# Antibody substitutions against a mycobacterial sigma factor domain

The target was a Mycobacterium protein containing an RNA polymerase sigma factor 70 region 4 type 2 domain. The binder was an antibody Fv, numbered sequentially along each chain.

Target sequence: MKAQGIEALGALFDRAAVSEALDRLEQSHREVFVRAYCLRWTTRRIAADLNITEPVVKCRLHHALHALRRDLDYLLPHRR

Starting Fv: VH: QVQLLESGGGLVQPGRSLRLSCAASGFTISKYSMHWVRQPPGKGLEWVSGSRPNSRNKVYADSVKGRFTISRDSAKNSLHLQMNSLRVEDTALYYCAKESPLSTKSESSVYAIDIWGQGTMVTVSS VL: AIRMTQSPSSLSASVGDRVTITCRASQSVEEFVNWYQQKPGKAPNLLIYAASNLQSGVPSRFSGSGSGTDFTLTISSLQPEDFATYYCQQDWYSEETFGGGTKVEIK

The predicted pose of the binder on its target:
């Protein structure tokens, strides 16, 4: 589950574009996203590491994915 | 203080072109998603176009796609809208708008348009 | 682009009334709906973002709720300065959409 977000983004988007989009994320989004999808940590482990609650981790991941989707949408084959 | 000031509106005939400008002050335009939103006289708001910090990421409403081009000028800290093949239905007050990161109750953040200019009026009439 | 259907298109209410405005998306937009207030001759002003978060400086009588396709803006006790037109907006999709607006008149 943790790695599926990165794999899905990689399957849909150019890898250089994904790397650039990660760099544009604000810190609170990037720190949870990288731990979840690049390091494959559980939401419980991320919460402990960042000293925040699991619900906050999940919410930040949801918002990070939305921001990344908006940042990368121009690369989708069906985008006009 | 953060401000947006639109200019370049006017009266033009159908089929002609106009270029709108939006001068940004109090922030660096390249760091934020920027939008054009229009409002025909006496009618509602209509989103026209957006430009994201990645300069290749530009989005248009179907009604203007192929005719309008959004762009940025980092040196002038400005947003632009090139409007070609203008039609009577393009008559509207054109707002420049800025997205900002905003805190949520869940200790997260989202982006939303929170700063608007005063608008510049475009009238397309014979 | 998805449609945002806003209702009612206009309403009249008395000071102190509870006012409810609804917005329906033709497809799920998750929680990504913003609400704006626009007074005559002025630019729009952000009230609510991400369905339920109150923008700084906005009175607590304003609230928002909803997710998916159905969203509501509520004014718990209408004040004279709330005479305005209200718009919902989705920004879940890259091609964004505003609702048609609700004009609120104070009697």
């Amino acid at each position: 589950m943790k790695a599926q977000g990165i794999e899905a983004l990689g399957a849909l988007f150019d890898r250089a574009a994904v790397s650039e989009a990660l760099d544009r994320l604000e810190q609170s989004h990037r720190e949870v996203f990288v731990r979840a999808y690049c390091l494959r940590w559980t939401t419980r482990r991320i919460a402990a590491d960042l000293n925040i609650t699991e619900p906050v981790v999940k919410c930040r991941l949801h918002h990070a994915l939305h921001a990344l989707r908006r940042d990368l949408d121009y690369l989708l084959p069906h985008r006009r | 203080q953060v401000q947006l000031l639109e200019s370049g509106g006017g009266l033009v005939q159908p089929g002609r072109s106009l270029r709108l400008s939006c001068a940004a002050s109090g922030f660096t335009i390249s760091k934020y998603s920027m939008h054009w939103v229009r409002q025909p006289p006496g009618k509602g708001l209509e989103w026209v176009s957006g430009s994201r910090p990645n300069s290749r990421n530009k989005v248009y409403a179907d009604s203007v796609k192929g005719r309008f081009t959004i762009s940025r000028d980092s040196a002038k800290n400005s947003l632009h809208l090139q409007m070609n093949s203008l039609r009577v239905e393009d008559t509207a007050l054109y707002y420049c708008a800025k997205e900002s990161p905003l805190s949520t109750k869940s200790e997260s953040s989202v982006y939303a348009i929170d700063i608007w200019g005063q608008g510049t009026m475009v009238t397309v009439s014979s | 682009a998805i449609r945002m259907t806003q209702s009612p298109s206009s309403l009249s209410a008395s000071v102190g009334d509870r006012v409810t405005i609804t917005c329906r998306a033709s497809q799920s937009v998750e929680e990504f709906v913003n609400w704006y207030q626009q007074k005559p001759g002025k630019a729009p002003n952000l009230l609510i973002y991400a369905a339920s978060n109150l923008q700084s400086g906005v009175p607590s009588r304003f609230s928002g709720s909803g997710s998916g396709t159905d969203f509501t803006l509520t004014i718990s006790s209408l004040q004279p300065e709330d005479f305005a037109t209200y718009y919902c907006q989705q920004d879940w999709y890259s091609e964004e959409t505003f609702g048609g607006g609700t004009k609120v008149e104070i009697k």

The site was mostly helical and rich in histidine and arginine. Heavy-chain CDR-H3 lay against target Glu26, His29 and the stretch from Val56 to His63, and also reached Arg70. CDR-H2 met target Arg24, Arg70, Asp71, Tyr74 and Arg79, while the light chain ran from His62 to Asp73.

All structures and binding effects here were computed, and none was measured experimentally. Each design was compared with the parent sequence, meaning the best one up to that point.

## 1. Heavy-chain E107Y

The predicted affinity conferred by heavy-chain E107Y roughly equalled that of the parent sequence, which was retained. Like glutamate, tyrosine at this CDR-H3 position packed against target Val56 and hydrogen-bonded to Arg60 through its backbone. A backbone bond needs no particular side chain, which may explain the tolerance.

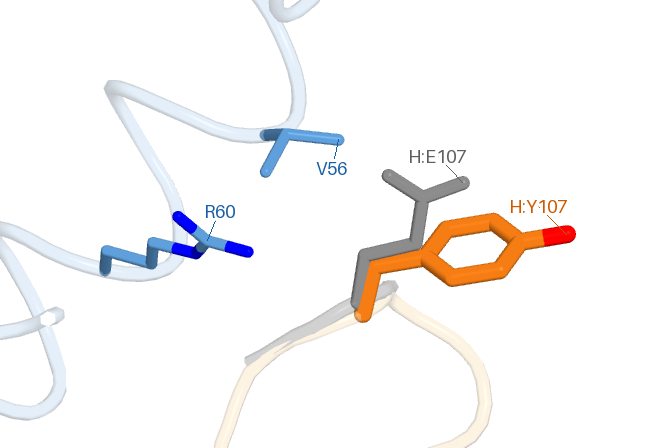
Heavy-chain E107Y beside target Val56 and Arg60, with the old side chain gray, the new one orange and target residues blue. Only one of the repeated predictions is pictured each time, with dashes for its possible hydrogen bonds; the text follows the consensus of the predictions, so the two can differ.

## 2. Heavy-chain E99D, E107L and S108A

After heavy-chain E99D, E107L and S108A, the binder was predicted to bind far more loosely, and no reliable complex emerged. In the parent sequence, heavy-chain Glu99 formed a salt bridge with target Arg70, and Ser108 hydrogen-bonded to His63. Aspartate has a shorter reach and alanine lacks a hydroxyl, but neither effect could be separated from that of leucine beside target Val56.

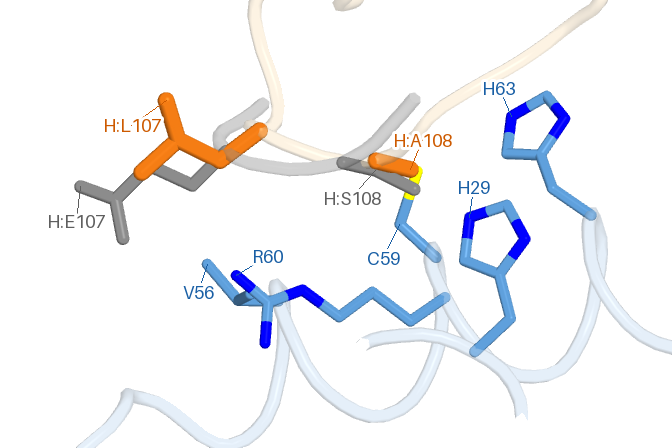
Heavy-chain S108A and E107L near target Val56, Arg60 and His63.

## 3. Heavy-chain R56G

The heavy-chain R56G variant seemed, in the model, to bind less strongly than the parent sequence. Arginine at this CDR-H2 position had rested against target Tyr74, which glycine hardly reached. A long side chain can cover an aromatic ring, and losing that cover was the likely cost.

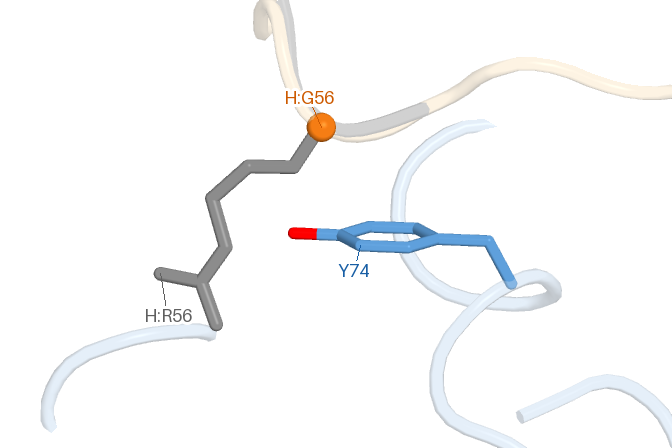
Heavy-chain R56G beside target Tyr74.

## 4. Heavy-chain S33D with light-chain F32N and S94D

With heavy-chain S33D and light-chain F32N and S94D, the predicted interaction was severely undermined, leaving no dependable placement. Light-chain Phe32 had packed against target His62, His63 and His66, and Ser94 had hydrogen-bonded to Asp73; heavy-chain Ser33 had no steady contact. Removing the ring or setting one aspartate against another could each have contributed.

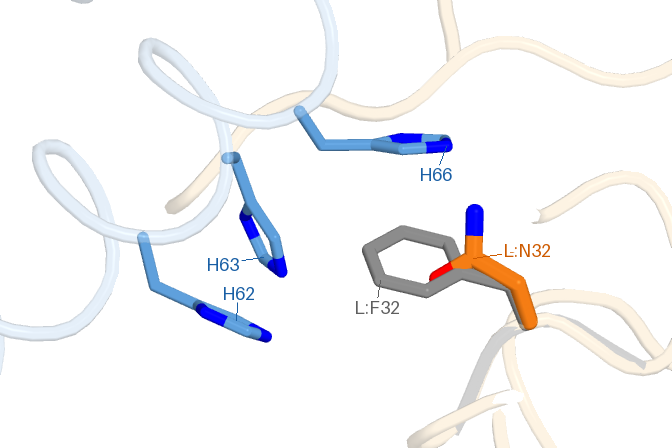
Light-chain F32N, overlaid on the earlier design's pose, with target His62, His63 and His66.

## 5. Heavy-chain S108T

Heavy-chain S108T gave a much worse predicted binder. Threonine kept serine's hydrogen bond to target His63 and its packing against Arg60 and His63, and also touched Cys59. Elsewhere, light-chain Trp92 lost its packing on target Arg69. These changes hardly explained so large a drop, though the added methyl group may have crowded a tight space.

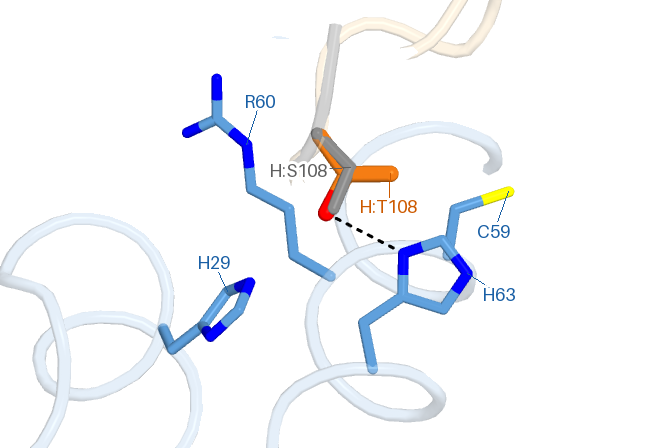
Heavy-chain S108T among target His29, Cys59, Arg60 and His63.

## 6. Light-chain W92Y

The predicted affinity conferred by light-chain W92Y exceeded that of the parent sequence, so this design became the new parent. Both rings packed against target His66 and Arg69 from CDR-L3, leaving no obvious explanation in their contacts. The smaller, more polar tyrosine may simply have fitted this surface more easily.

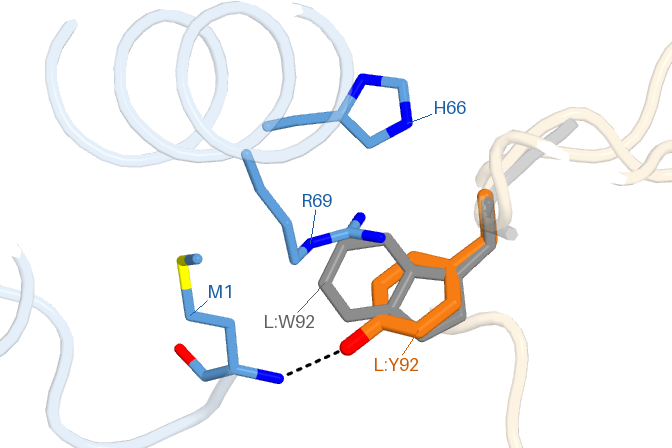
Light-chain W92Y beside target His66 and Arg69.

## 7. Heavy-chain Y111F with light-chain D91E and S94E

After heavy-chain Y111F and light-chain D91E and S94E, the binder was expected to bind more loosely. Heavy-chain Phe111 packed on target Glu26, which tyrosine had only grazed. Light-chain Glu91 traded backbone hydrogen bonds to target His66 and Arg70 for a salt bridge with Arg70. Light-chain Glu94 paired with target Arg79, but replaced a hydrogen bond to Asp73 with a close approach of like charges. Repulsion and lost hydrogen bonds may have outweighed the new salt bridges.

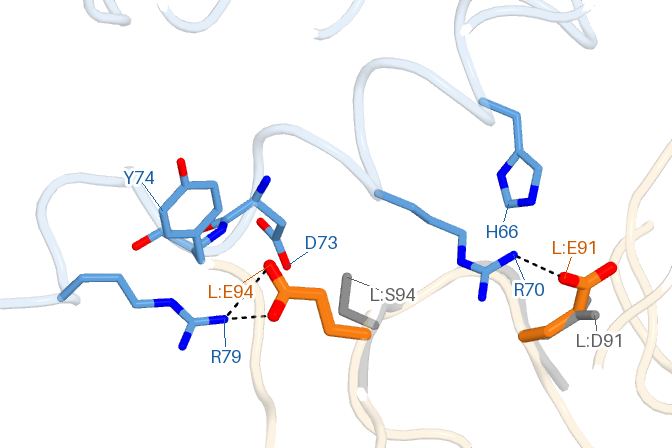
Light-chain S94E and D91E near target His66, Arg70, Asp73 and Arg79.

## 8. Heavy-chain R56M and S108M with light-chain F32T

The variant with heavy-chain R56M and S108M and light-chain F32T appeared to bind far less strongly, and its predicted placement was unreliable. It altered the cover on target Tyr74, put a long side chain into the space by His63, and removed the ring against the histidines. Given design 5, heavy-chain Met108 was a suspect, but was not isolated.

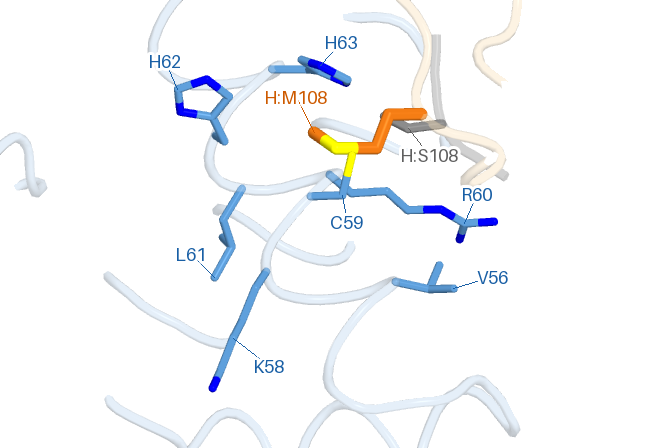
Heavy-chain S108M, overlaid on the earlier design's pose, with target Cys59, Arg60 and His63.

## 9. Heavy-chain N57R, V59Y and S109G

Due to heavy-chain N57R, V59Y and S109G, the modelled interaction was badly undermined, with no trustworthy arrangement. Heavy-chain Asn57 had hydrogen-bonded to the backbone of target Arg70 and Asp71, Val59 had packed on Arg79, and Ser109 had bonded to Glu26 and His29. Larger CDR-H2 side chains or the missing serine hydroxyl could have disrupted this fit.

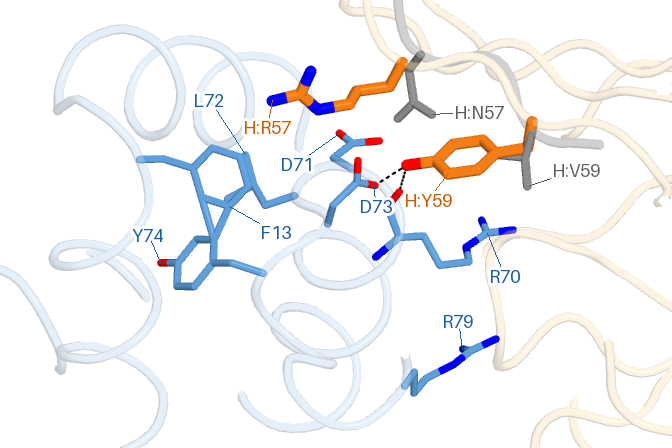
Heavy-chain N57R and V59Y near target Arg70, Asp71, Tyr74 and Arg79.

## 10. Heavy-chain S106T

Heavy-chain S106T brought essentially no change in predicted binding, and the parent sequence stayed. Threonine packed on target Cys59 as serine had, although heavy-chain Ser108 lost the contact it had by then made with that cysteine. There was apparently room here for the methyl group so poorly tolerated two residues along.

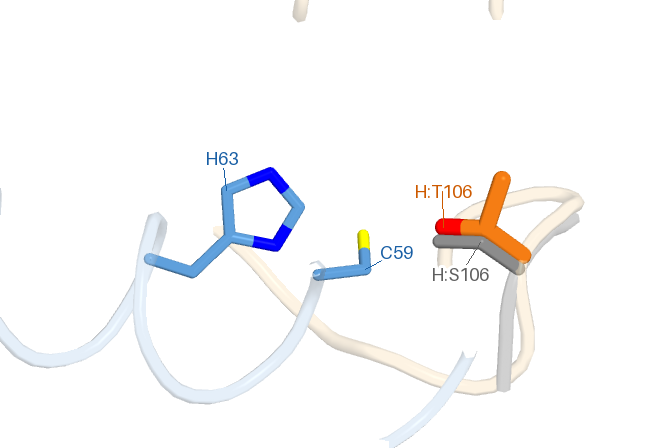
Heavy-chain S106T near target Cys59 and His63.

## 11. Heavy-chain S108Q

The predicted affinity conferred by heavy-chain S108Q trailed far behind that of the parent sequence, and no convincing complex formed. Glutamine can hydrogen-bond, but is much longer than the serine tucked against target Cys59, Arg60 and His63. Together with the threonine result, this suggested that polarity was insufficient without small size.

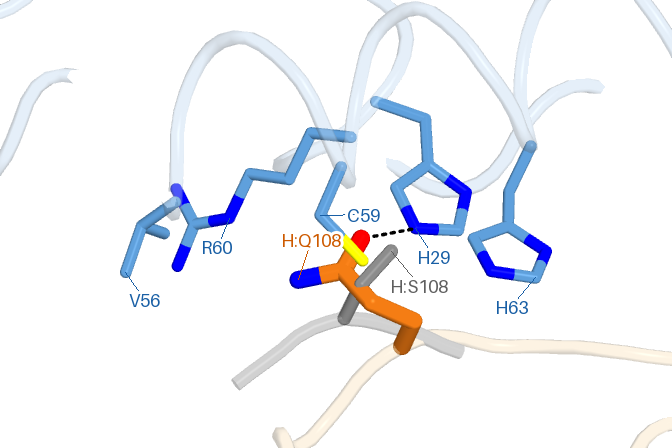
Heavy-chain S108Q among target Cys59, Arg60 and His63.

## 12. Heavy-chain P53L

After heavy-chain P53L, the binder was predicted to bind much as before, and the substitution was not kept. Leucine in CDR-H2 packed against target Arg24, which proline had only brushed. Heavy-chain Asn54 gained a hydrogen bond with target Asp71, and Tyr111 engaged Glu26 and His29. However, heavy-chain Arg52 and light-chain Tyr92 lost packing on target Arg70 and Arg69, respectively, so gains and losses may have cancelled.

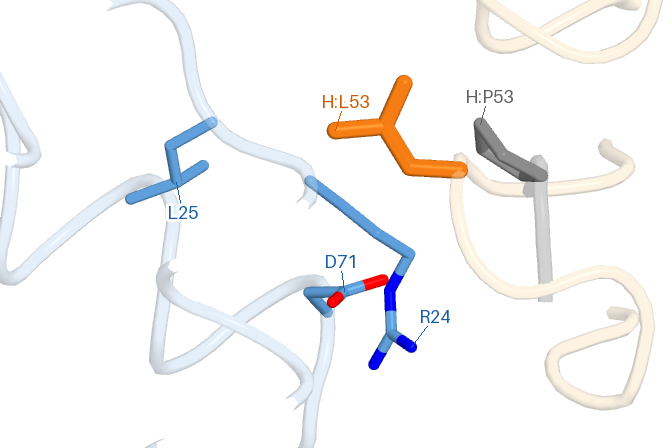
Heavy-chain P53L near target Arg24, Leu25 and Asp71.

## 13. Light-chain Y92H

The light-chain Y92H variant seemed, by prediction, to bind about as strongly as the parent sequence, which remained in place. Histidine only skimmed target His66, Arg69 and Arg70, and light-chain Asp91 lost its backbone hydrogen bond to His66. Close packing by tyrosine was therefore probably not the source of its advantage over tryptophan.

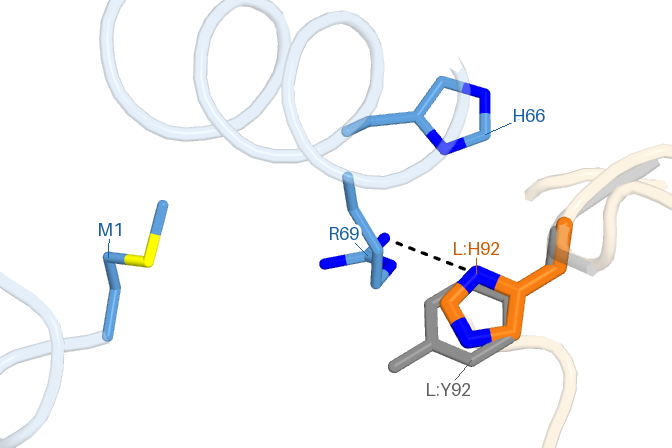
Light-chain Y92H beside target His66 and Arg69.

## 14. Heavy-chain R56L, S106D and S108N

With heavy-chain R56L, S106D and S108N, the computed interaction was greatly undermined and lacked a credible pose. The substitutions shortened the side chain over target Tyr74, introduced charge beside Cys59 and enlarged the residue against His63. The last fitted the emerging size limit at heavy-chain position 108, although the others could have shared the blame.

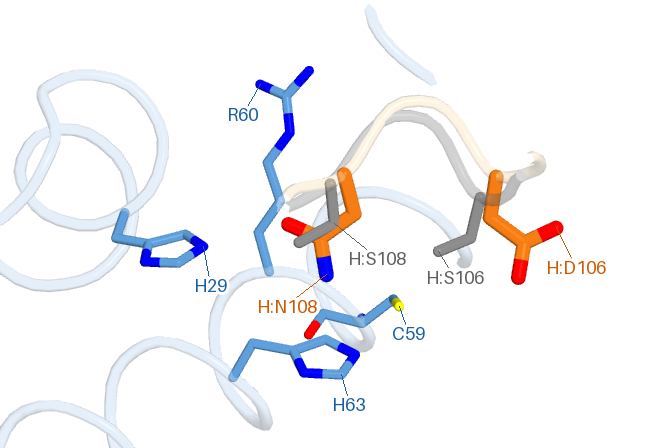
Heavy-chain S108N and S106D near target Cys59, Arg60 and His63.

## 15. Light-chain Y92E

Light-chain Y92E made no appreciable change to predicted binding, so tyrosine stayed. Glutamate replaced ring packing with a hydrogen bond to target His66 and a salt bridge with Arg69. Since tyrosine, histidine and glutamate fared alike, avoiding tryptophan's bulk may have mattered more than any particular contact.

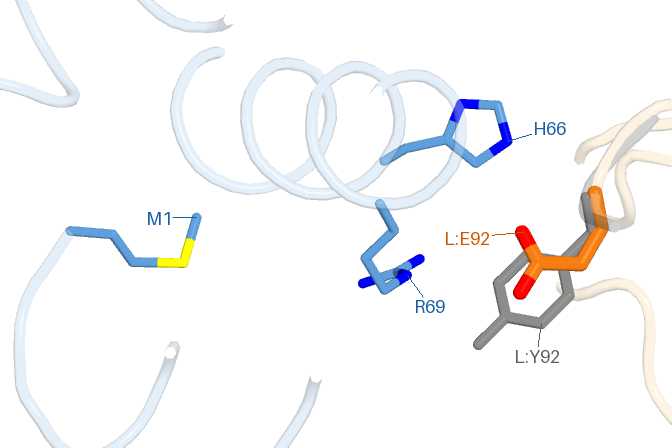
Light-chain Y92E beside target His66 and Arg69.

## 16. Heavy-chain R56K

The predicted affinity conferred by heavy-chain R56K about matched that of the parent sequence, and arginine was retained. Lysine preserved the packing against target Tyr74 that glycine had given up. Either long, positively charged side chain apparently served, though length and charge were not separated.

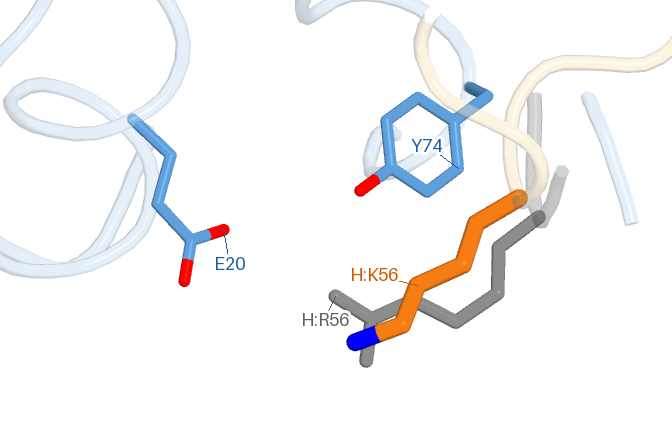
Heavy-chain R56K near target Glu20 and Tyr74.

## 17. Heavy-chain Y32S and P101R with light-chain E95R

After heavy-chain Y32S and P101R and light-chain E95R, the binder was predicted to bind more tightly, and all three were carried forward. None of the original residues had steadily contacted the target. Heavy-chain Arg101 in CDR-H3 now packed against target Glu26 and formed a salt bridge with it. Light-chain Arg95 only grazed target Asp73 and Tyr74, and heavy-chain Ser32 still made no steady contact.

Elsewhere, heavy-chain Arg56 gained a salt bridge with target Glu20, Val59 packed on Tyr74, and Thr104 packed on His63. Pairing with acidic target residues was a plausible source of the gain, but no single substitution could be credited.

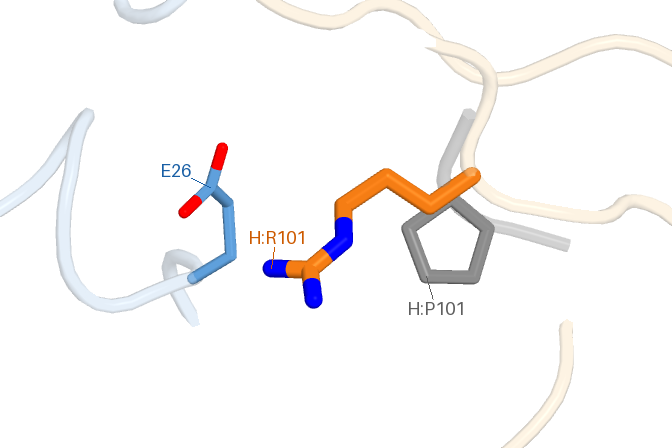
Heavy-chain P101R beside target Glu26.

## 18. Heavy-chain N57P and Y111D with light-chain F32Y

The variant with heavy-chain N57P and Y111D and light-chain F32Y appeared, in the model, to bind less strongly than the parent sequence. Heavy-chain Pro57 still packed on target Tyr74 but lost asparagine's hydrogen bonds to the Arg70 and Asp71 backbone. Heavy-chain Asp111 gave up packing on target Glu26 and a backbone bond to Arg70. Light-chain Tyr32 kept its histidine packing and added hydrogen bonds to target His62 and His63. The heavy-chain losses, which extended to contacts made by Asn54, Thr104 and Ser108, may have masked any benefit.

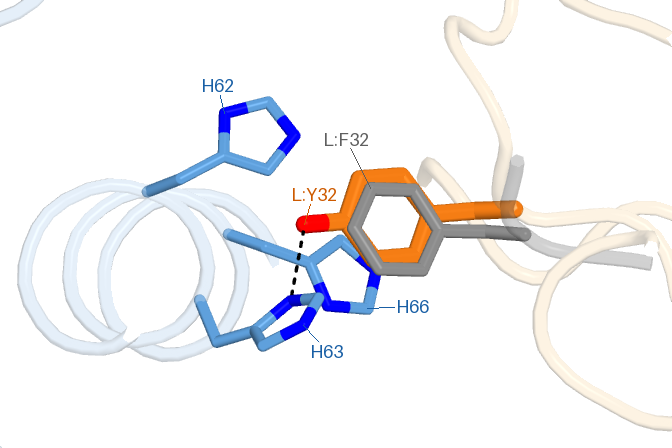
Light-chain F32Y beside target His62, His63 and His66.

## The final design and what the target favored

Design 17 was the best overall, with a confidently modelled interface and stronger predicted binding than the start. It carried heavy-chain Y32S and P101R and light-chain W92Y and E95R.

Final Fv: VH: QVQLLESGGGLVQPGRSLRLSCAASGFTISKSSMHWVRQPPGKGLEWVSGSRPNSRNKVYADSVKGRFTISRDSAKNSLHLQMNSLRVEDTALYYCAKESRLSTKSESSVYAIDIWGQGTMVTVSS VL: AIRMTQSPSSLSASVGDRVTITCRASQSVEEFVNWYQQKPGKAPNLLIYAASNLQSGVPSRFSGSGSGTDFTLTISSLQPEDFATYYCQQDYYSRETFGGGTKVEIK

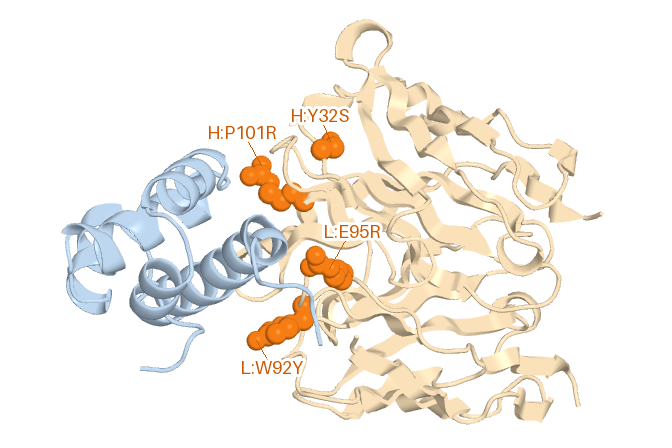
The whole final complex, with the target pale blue, the binder pale orange and side chains differing from the start shown as orange spheres.

The predictions most clearly favored serine at heavy-chain 108, against target Cys59, Arg60 and His63, and a long, basic side chain at heavy-chain 56, over Tyr74. At light-chain 92, they favored tyrosine over tryptophan, with histidine and glutamate comparable to tyrosine. Heavy-chain 53, 106 and 107 tolerated the single substitutions tried.

Support for other positions came from contacts and combined substitutions, so was less certain. It favored heavy-chain Arg101 against target Glu26, Glu99 against Arg70, and the hydrogen-bonding Asn57 and Ser109. In the light chain, it favored an aromatic ring at position 32 against the target's histidines and a small, neutral hydrogen-bond donor at 94 beside Asp73.

The predictions argued against enlarging heavy-chain Ser108, stripping the side chain from heavy-chain 56 and, more tentatively, placing an acidic residue beside target Asp73.